Editing a nanobody against a Flavobacterium isomerase

The starting design was a 113-residue nanobody, modelled with its CDR loops and part of its framework against a loop-rich face of 5-carboxymethyl-2-hydroxymuconate Delta-isomerase from Flavobacterium. All structures and binding effects here were predicted by computation, and none is an experimental result. Numbering is sequential along each chain.

Target: MPHFIIDCSENVIRLKSADDIMQDVFNAALSTGLFDEAEIKVRINPFSYYNNGNSIKDFIHVFAYIMEGRNVEQKANLSKVIVSKLNRVLPEVPVISINIKDFEKASYFNKTMI

Starting design: QVQLVESGGGLVQPGRSLRLSCAASGYTISRGSMAWYRQAPGKQRELVASIFRDGSTNYADSVKGRFTISRDNGKNTVYLQMNSLKPEDTAVYYCNVGDGEYWGQGTQVTVSS

The two are predicted to dock like this:
């Protein structure tokens, strides 16, 4: 079920297309071996208006929502792989970060479970 | 369309072993993650063991070193080998596939003298 939501400054998608950035995050997540390829979901929100420490420097932040059951080392590796991939393809972006939050299996529901 | 059939539960004495099986149909287990959960009376369902697409595994601290999750991709089946069973392992054990999407009906494990 994992969701990778990419927030970025609008300039970032002019440096590299939104589709390519989403594909880079998709491929990085897939490379960890933690997820079913068909279940990986990626989307991107470019922001025209933001404030980063009283500046408009470029940023990328990935919100990763994954199902519980991965340990701290696996999540740390997922974070490293995604941020490293983004830095490699967008080295001019000064702020690149990620956070990972677990979904609780007991309260998770989707359409296929109806 | 997806069906999970757990088997291998039962009543055993402390210190003995059981092997649980979960046969899947309608879902190819090698594509994703599989897990065993357990629920004791009056408690919330808790994670026991997980196996991921790359074959890596995780275990709850309470079972680490005693339980082993494995899979047979050819039989589309996941296993839980439970050694050195304790009374606190008494619970209904549930198989889960598709990262929480599909659940079996559960198999009872009772550890009692």
């Amino acid at each position: 079920m994992p969701h990778f939501i990419i927030d970025c400054s609008e300039n970032v998608i002019r440096l590299k297309s939104a589709d390519d950035i989403m594909q880079d995050v998709f491929n990085a997540a897939l490379s960890t071996g933690l997820f079913d390829e068909a279940e990986i979901k990626v989307r991107i929100n470019p922001f025209s208006y933001y404030n980063n420490g009283n500046s408009i420097k470029d940023f990328i932040h990935v919100f990763a929502y994954i199902m519980e059951g991965r340990n701290v080392e696996q999540k740390a590796n997922l974070s490293k792989v995604i941020v490293s991939k983004l830095n490699r393809v967008l080295p001019e972006v000064p702020v690149i970060s990620i956070n990972i939050k677990d979904f609780e299996k007991a309260s998770y529901f989707n359409k296929t479970m109806i | 369309q997806v069906q999970l059939v757990e088997s291998g539960g039962g009543l055993v004495q402390p210190g003995r072993s059981l092997r649980l099986s979960c046969a899947a149909s309608g879902y190819t287990i090698s594509r994703g993650s599989m897990a065993w959960y357990r629920q004791a009376p009056g408690k919330q369902r808790e994670l026991v063991a997980s196996i991921f697409r790359d074959g890596s595994t995780n275990y709850a601290d309470s079972v680490k070193g005693r339980f082993t999750i494995s899979r047979d991709n050819g039989k589309n089946t996941v296993y839980l080998q439970m050694n050195s069973l304790k009374p606190e392992d008494t619970a209904v054990y549930y198989c889960n596939v598709g990262d929480g999407e599909y659940w079996g009906q559960g198999t009872q494990v009772t550890v009692s003298s």

In CDR2, F52 lay against target L34, G69, R70 and Q74, while R53 and D54 hydrogen-bonded to the target backbone around G33. Binder R31 formed a salt bridge with target D36, and framework Y37 bonded to target E68. CDR3 reached target R70 and K105. This design was the first reference, the best so far, on which each candidate was built and against which it was judged.

The D99→N candidate lost heavily to the reference on predicted affinity. D99 had touched target M67 and formed a salt bridge with R70, despite lying near the acidic E39. The neutral amide gave no reliable pose, suggesting that the attraction to R70 outweighed the repulsion.

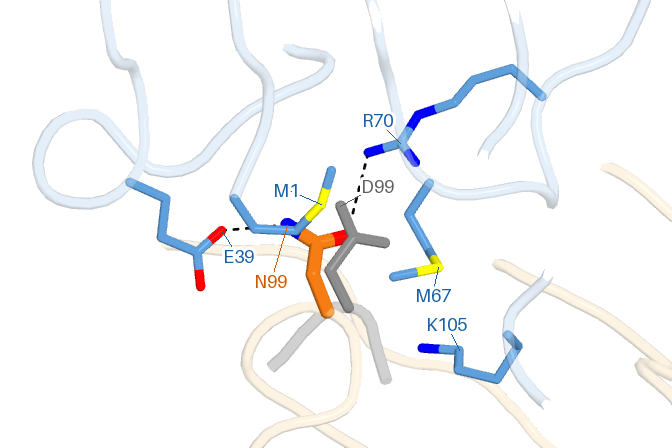
D99→N beside target E39, M67 and R70, with the old side chain gray, the new one orange and target residues blue. Here and below, any dashes link polar atoms that lie close in one sampled model; a bond that most other predictions lack is treated as absent in the text.

S56→E/N96→R appeared to impair predicted binding severely. S56 had hydrogen-bonded to target Q74 and N96 to target K105, and the candidate could not be placed with confidence. An arginine facing a lysine may have been repelled, but neither edit was tested alone.

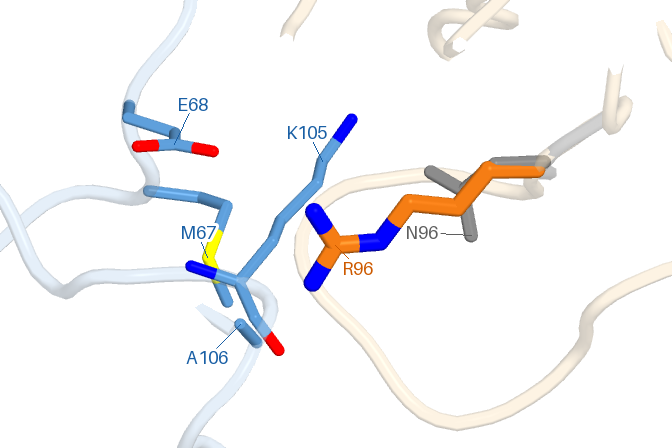
N96→R laid onto the reference pose, near target E68 and K105.

For S56→E/G98→R, the interface was computed to bind far worse. G98 had only grazed target E39, and again no dependable pose emerged. The cause could have been a bulky cation near target R70 and K105, the glutamate shared with the previous candidate, or both.

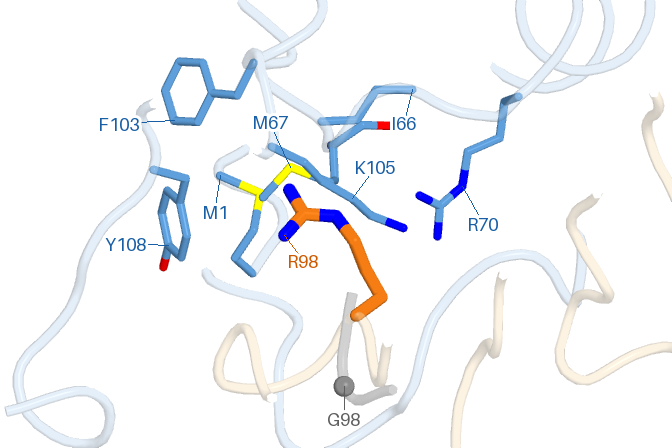
G98→R laid onto the reference pose, near target M67, R70 and K105.

With N96→D/G98→E included, the binder was expected to outbind the reference. D96 turned the hydrogen bond to target K105 into a salt bridge. E98 added a salt bridge to target R70 and a backbone hydrogen bond to K105. Acids plausibly suited this basic patch, though the gain could not be divided between them. Both edits entered the reference.

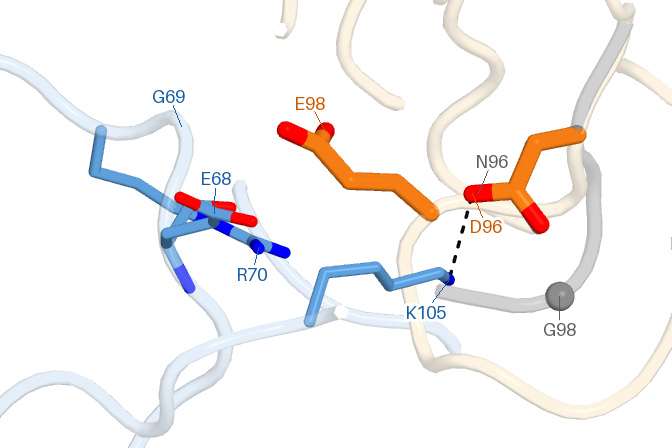
N96→D/G98→E by target R70 and K105, with the old binder laid onto the new pose.

Against this reference, R31→V/F52→N lost by a wide margin on modelled affinity. V31 gave up the salt bridge to target D36 and merely brushed F35 and D36. N52 still met target L34 and hydrogen-bonded to R70, but no longer covered G69 or Q74. Binder Y37 and N58 also lost their bonds to target E68 and G69. Either edit could have been responsible.

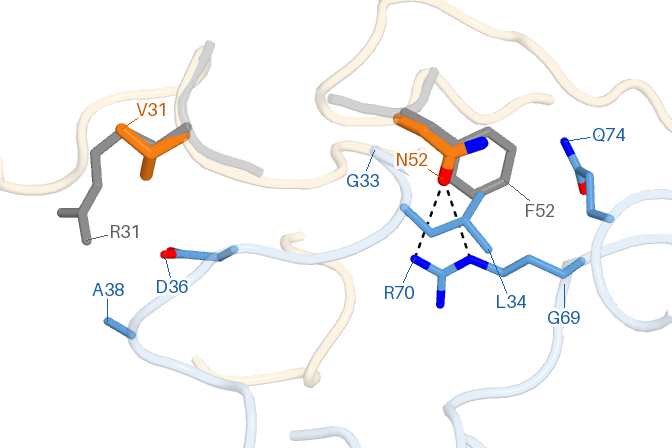
R31→V/F52→N among target L34, D36, G69, R70 and Q74.

D96→E was predicted to weaken binding sharply. The salt bridge to target K105 survived, but binder Y27 and Y37 lost hydrogen bonds to target D36 and E68, and F52 came away from target G69. Accommodating the extra methylene may have disturbed the fit elsewhere.

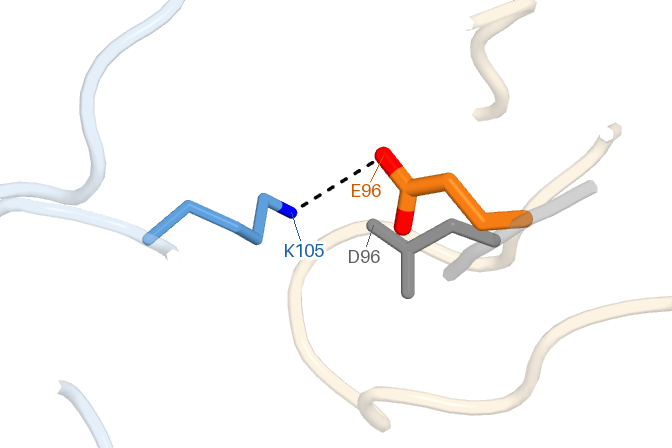
D96→E beside target K105.

For F52→L, the modelled interface bound much worse. The ring had spanned target L34, G69, R70 and Q74, and leucine yielded no trustworthy pose. Hydrophobicity alone seemed insufficient there.

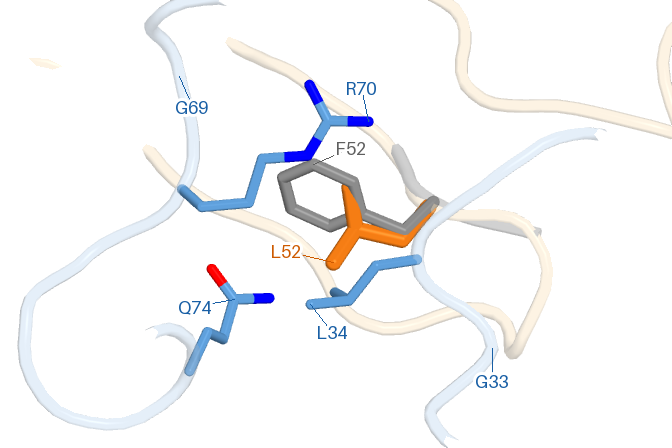
F52→L laid onto the reference pose, among target L34, G69, R70 and Q74.

Carrying E101→R, the binder was predicted to outperform the reference. The glutamate had only skimmed target T112 and M113, whereas arginine rested against M113. Its long side chain probably offered the methionine more surface, and no new salt bridge was seen. The edit was carried forward.

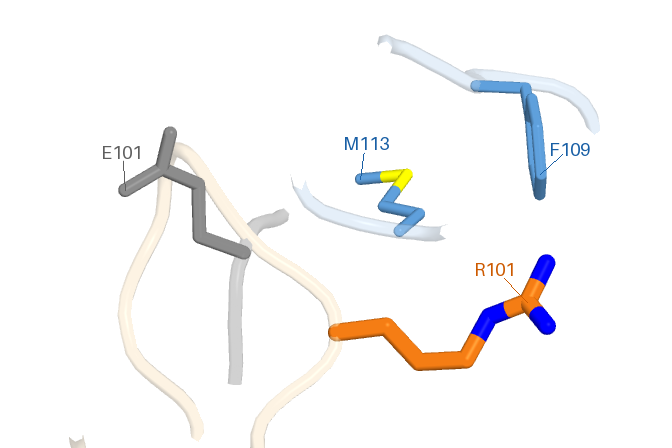
E101→R near target F109 and M113, with the old binder laid onto the new pose.

S33→A roughly tied with the reference on computed affinity. The serine had hydrogen-bonded to target R70 and the backbone of L34, while alanine made only faint contact with R70. Those bonds apparently added little overall, and the reference kept its serine.

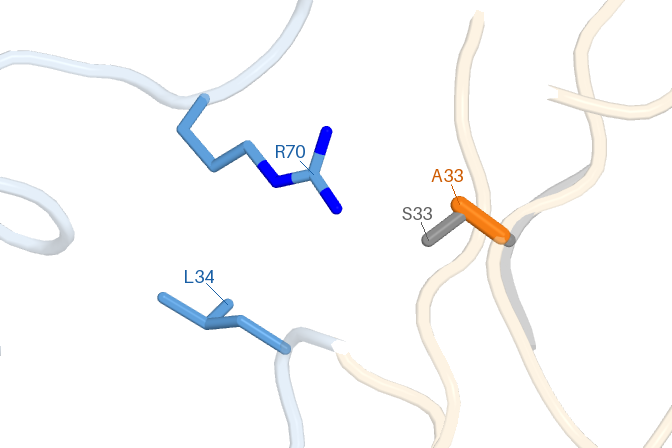
S33→A beside target L34 and R70.

R53→H appeared to damage predicted binding badly. Arginine had bonded to the backbone of target L30, G33 and F35. Histidine met target D36 instead, in a shifted pose that cost binder R31 its salt bridge there. The shorter side chain probably lacked the reach and hydrogen-bond donors needed to hold that stretch of backbone.

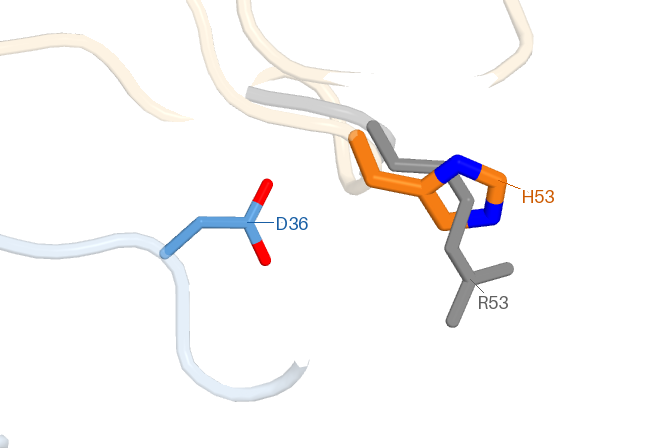
R53→H at target D36, with the old binder laid onto the new pose.

For S56→Q, the interface was computed to bind better. Glutamine kept the hydrogen bond to target Q74 and added one to the backbone of T32, so the longer neutral side chain seemed to tie the two target segments together. Binder R53 gained contact with target F35 and T57 bonded through its backbone to Q74, although Y27 let go of target D36. This candidate became the reference.

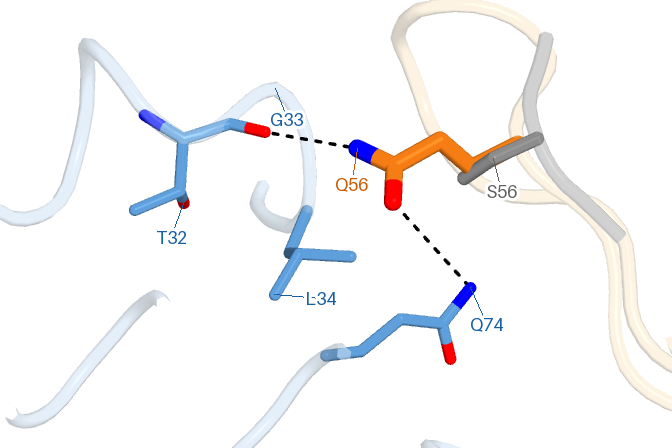
S56→Q among target T32, G33, L34 and Q74.

With F52→I included, the binder was expected to fall far short of the reference. The ring's contacts with target L34, G69, R70 and Q74 gave way to an uncertain pose. Like leucine, isoleucine presumably could not supply a broad, flat surface.

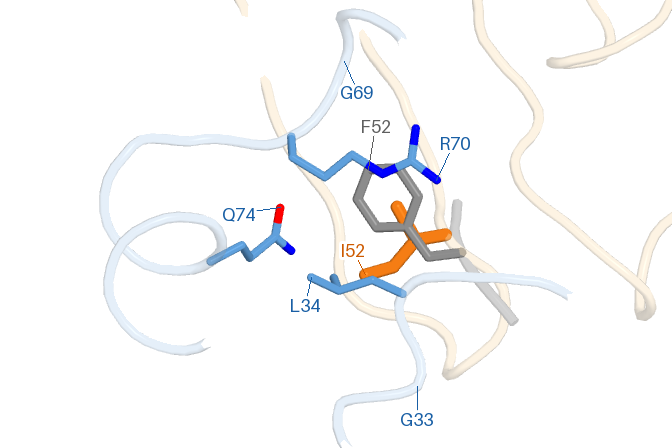
F52→I among target L34, G69, R70 and Q74.

Against the reference, F52→R suffered a large loss in predicted affinity. No convincing pose was found. Arginine had ample length, but it replaced a rigid ring with a flexible chain and would have brought positive charge near target R70.

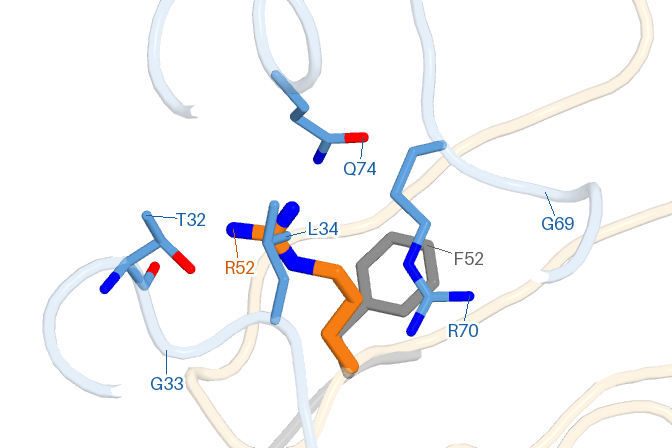
F52→R laid onto the reference pose, near target L34, R70 and Q74.

E98→M appeared to impair modelled binding, though less drastically. Methionine lay against target G69 and R70 and kept the backbone bond to K105, but gave up the R70 salt bridge and the contact with M67. Nearby bonds were reshuffled, with binder Q56 losing target T32 and N58 gaining target Q74. The charge at 98 seemed worth having even with target E39 close by.

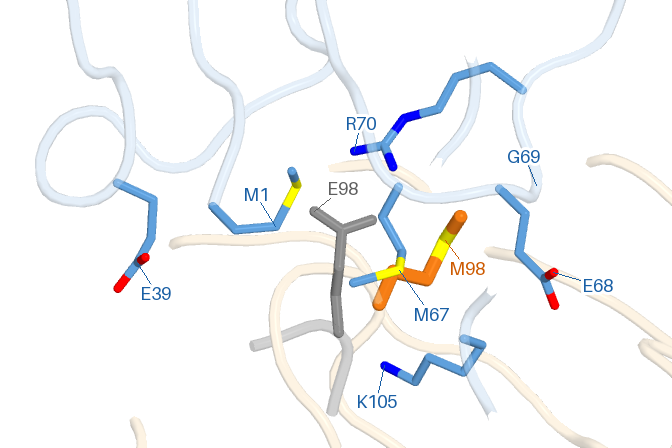
E98→M among target E39, M67, G69, R70 and K105.

For V97→A, the predicted interface bound far worse. Valine had engaged target K105 only through its backbone, and alanine held no lasting contact with the target. Binder F52 and R53 also parted from target G69 and F35. Direct contacts did not explain a loss this large, but valine may have supported the shape of CDR3.

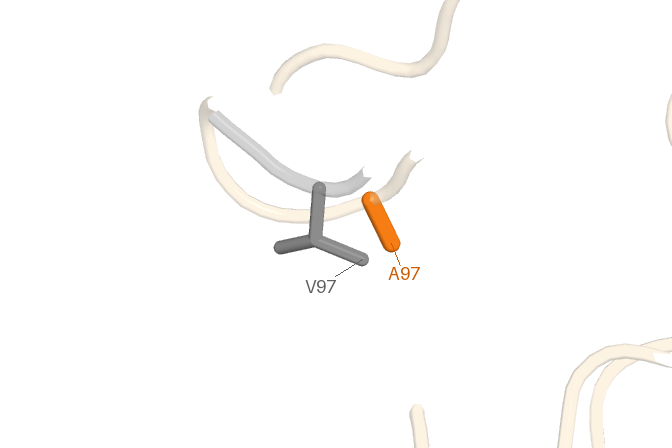
V97→A, with no target residue close enough to be drawn.

With F52→Q in place, the binder was predicted to underperform the reference greatly. The model could not settle on a pose. An amide that had helped at 56 apparently could not stand in for the ring between target L34 and R70.

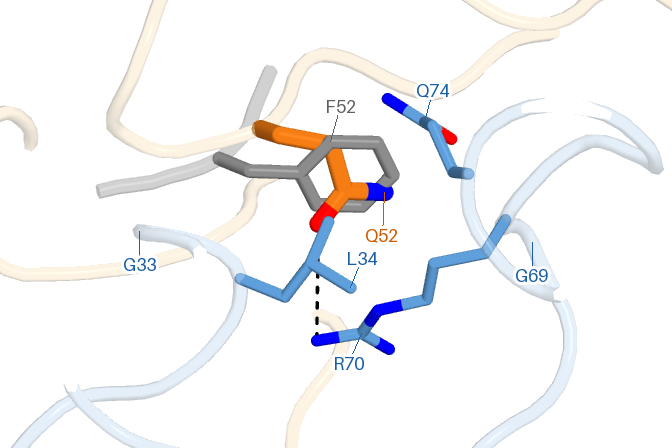
F52→Q among target L34, G69, R70 and Q74.

R53→S lost heavily on computed affinity. Serine gave up the bonds to the backbone of target L30, G33 and F35, and bonded to D36 as the pose moved. Binder S33 switched from target R70 to E39, while the R31 salt bridge and the Y37 bond to target E68 disappeared. As with histidine, the result suggested that arginine held the binder in register.

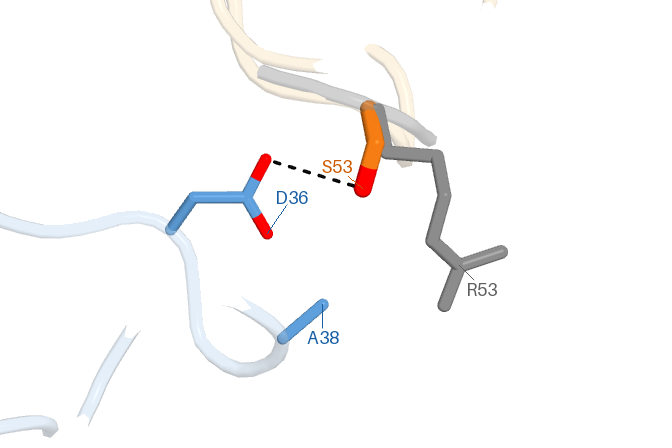
R53→S near target D36 and A38, with the old binder laid onto the new pose.

N58→Q was predicted to reduce binding steeply. Glutamine stayed against target N71 and hydrogen-bonded to it, but lost asparagine's bond to the backbone of G69. Binder Y37 also released target E68. The longer side chain probably put the amide in the wrong place for this loop.

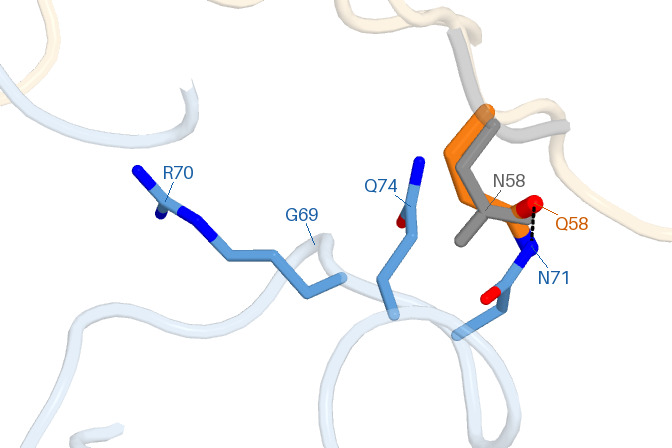
N58→Q among target G69, R70, N71 and Q74.

The best design overall carried S56→Q/N96→D/G98→E/E101→R. It was predicted to bind far better than the start, with a confidently modelled interface. E98 now held the salt bridge to target R70, and D99 bonded to target Y108 and N110.

Final design: QVQLVESGGGLVQPGRSLRLSCAASGYTISRGSMAWYRQAPGKQRELVASIFRDGQTNYADSVKGRFTISRDNGKNTVYLQMNSLKPEDTAVYYCDVEDGRYWGQGTQVTVSS

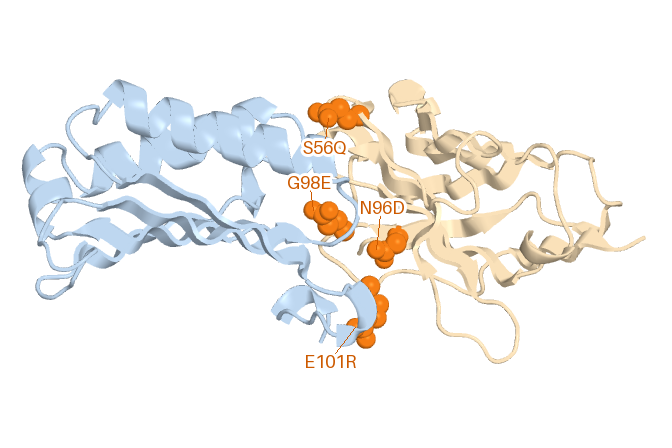
The whole final complex, with the target pale blue, the binder pale orange and the side chains that differ from the start as orange spheres.

For this target, the predictions favored a CDR2 with phenylalanine at 52 against target L34, G69, R70 and Q74, and arginine at 53 along the backbone from target L30 to F35. No replacement tried at either position was tolerated. They also favored a long neutral amide at 56, linking target T32 and Q74, and a short one at 58 for the backbone of G69.

In CDR3, they favored acids facing the target's basic residues, with aspartate at 96 for K105 and glutamate at 98 for R70. Valine at 97, aspartate at 99 (tested only in the starting design) and arginine at 101 against target M113 completed the loop. The hydroxyl of binder S33 seemed dispensable. The changes to avoid were lengthening 96 or 58, shrinking 97 and neutralizing the acids at 98 or 99. Arginine at 96 or 98, glutamate at 56 and valine at 31 also looked unpromising, but were only seen in paired edits.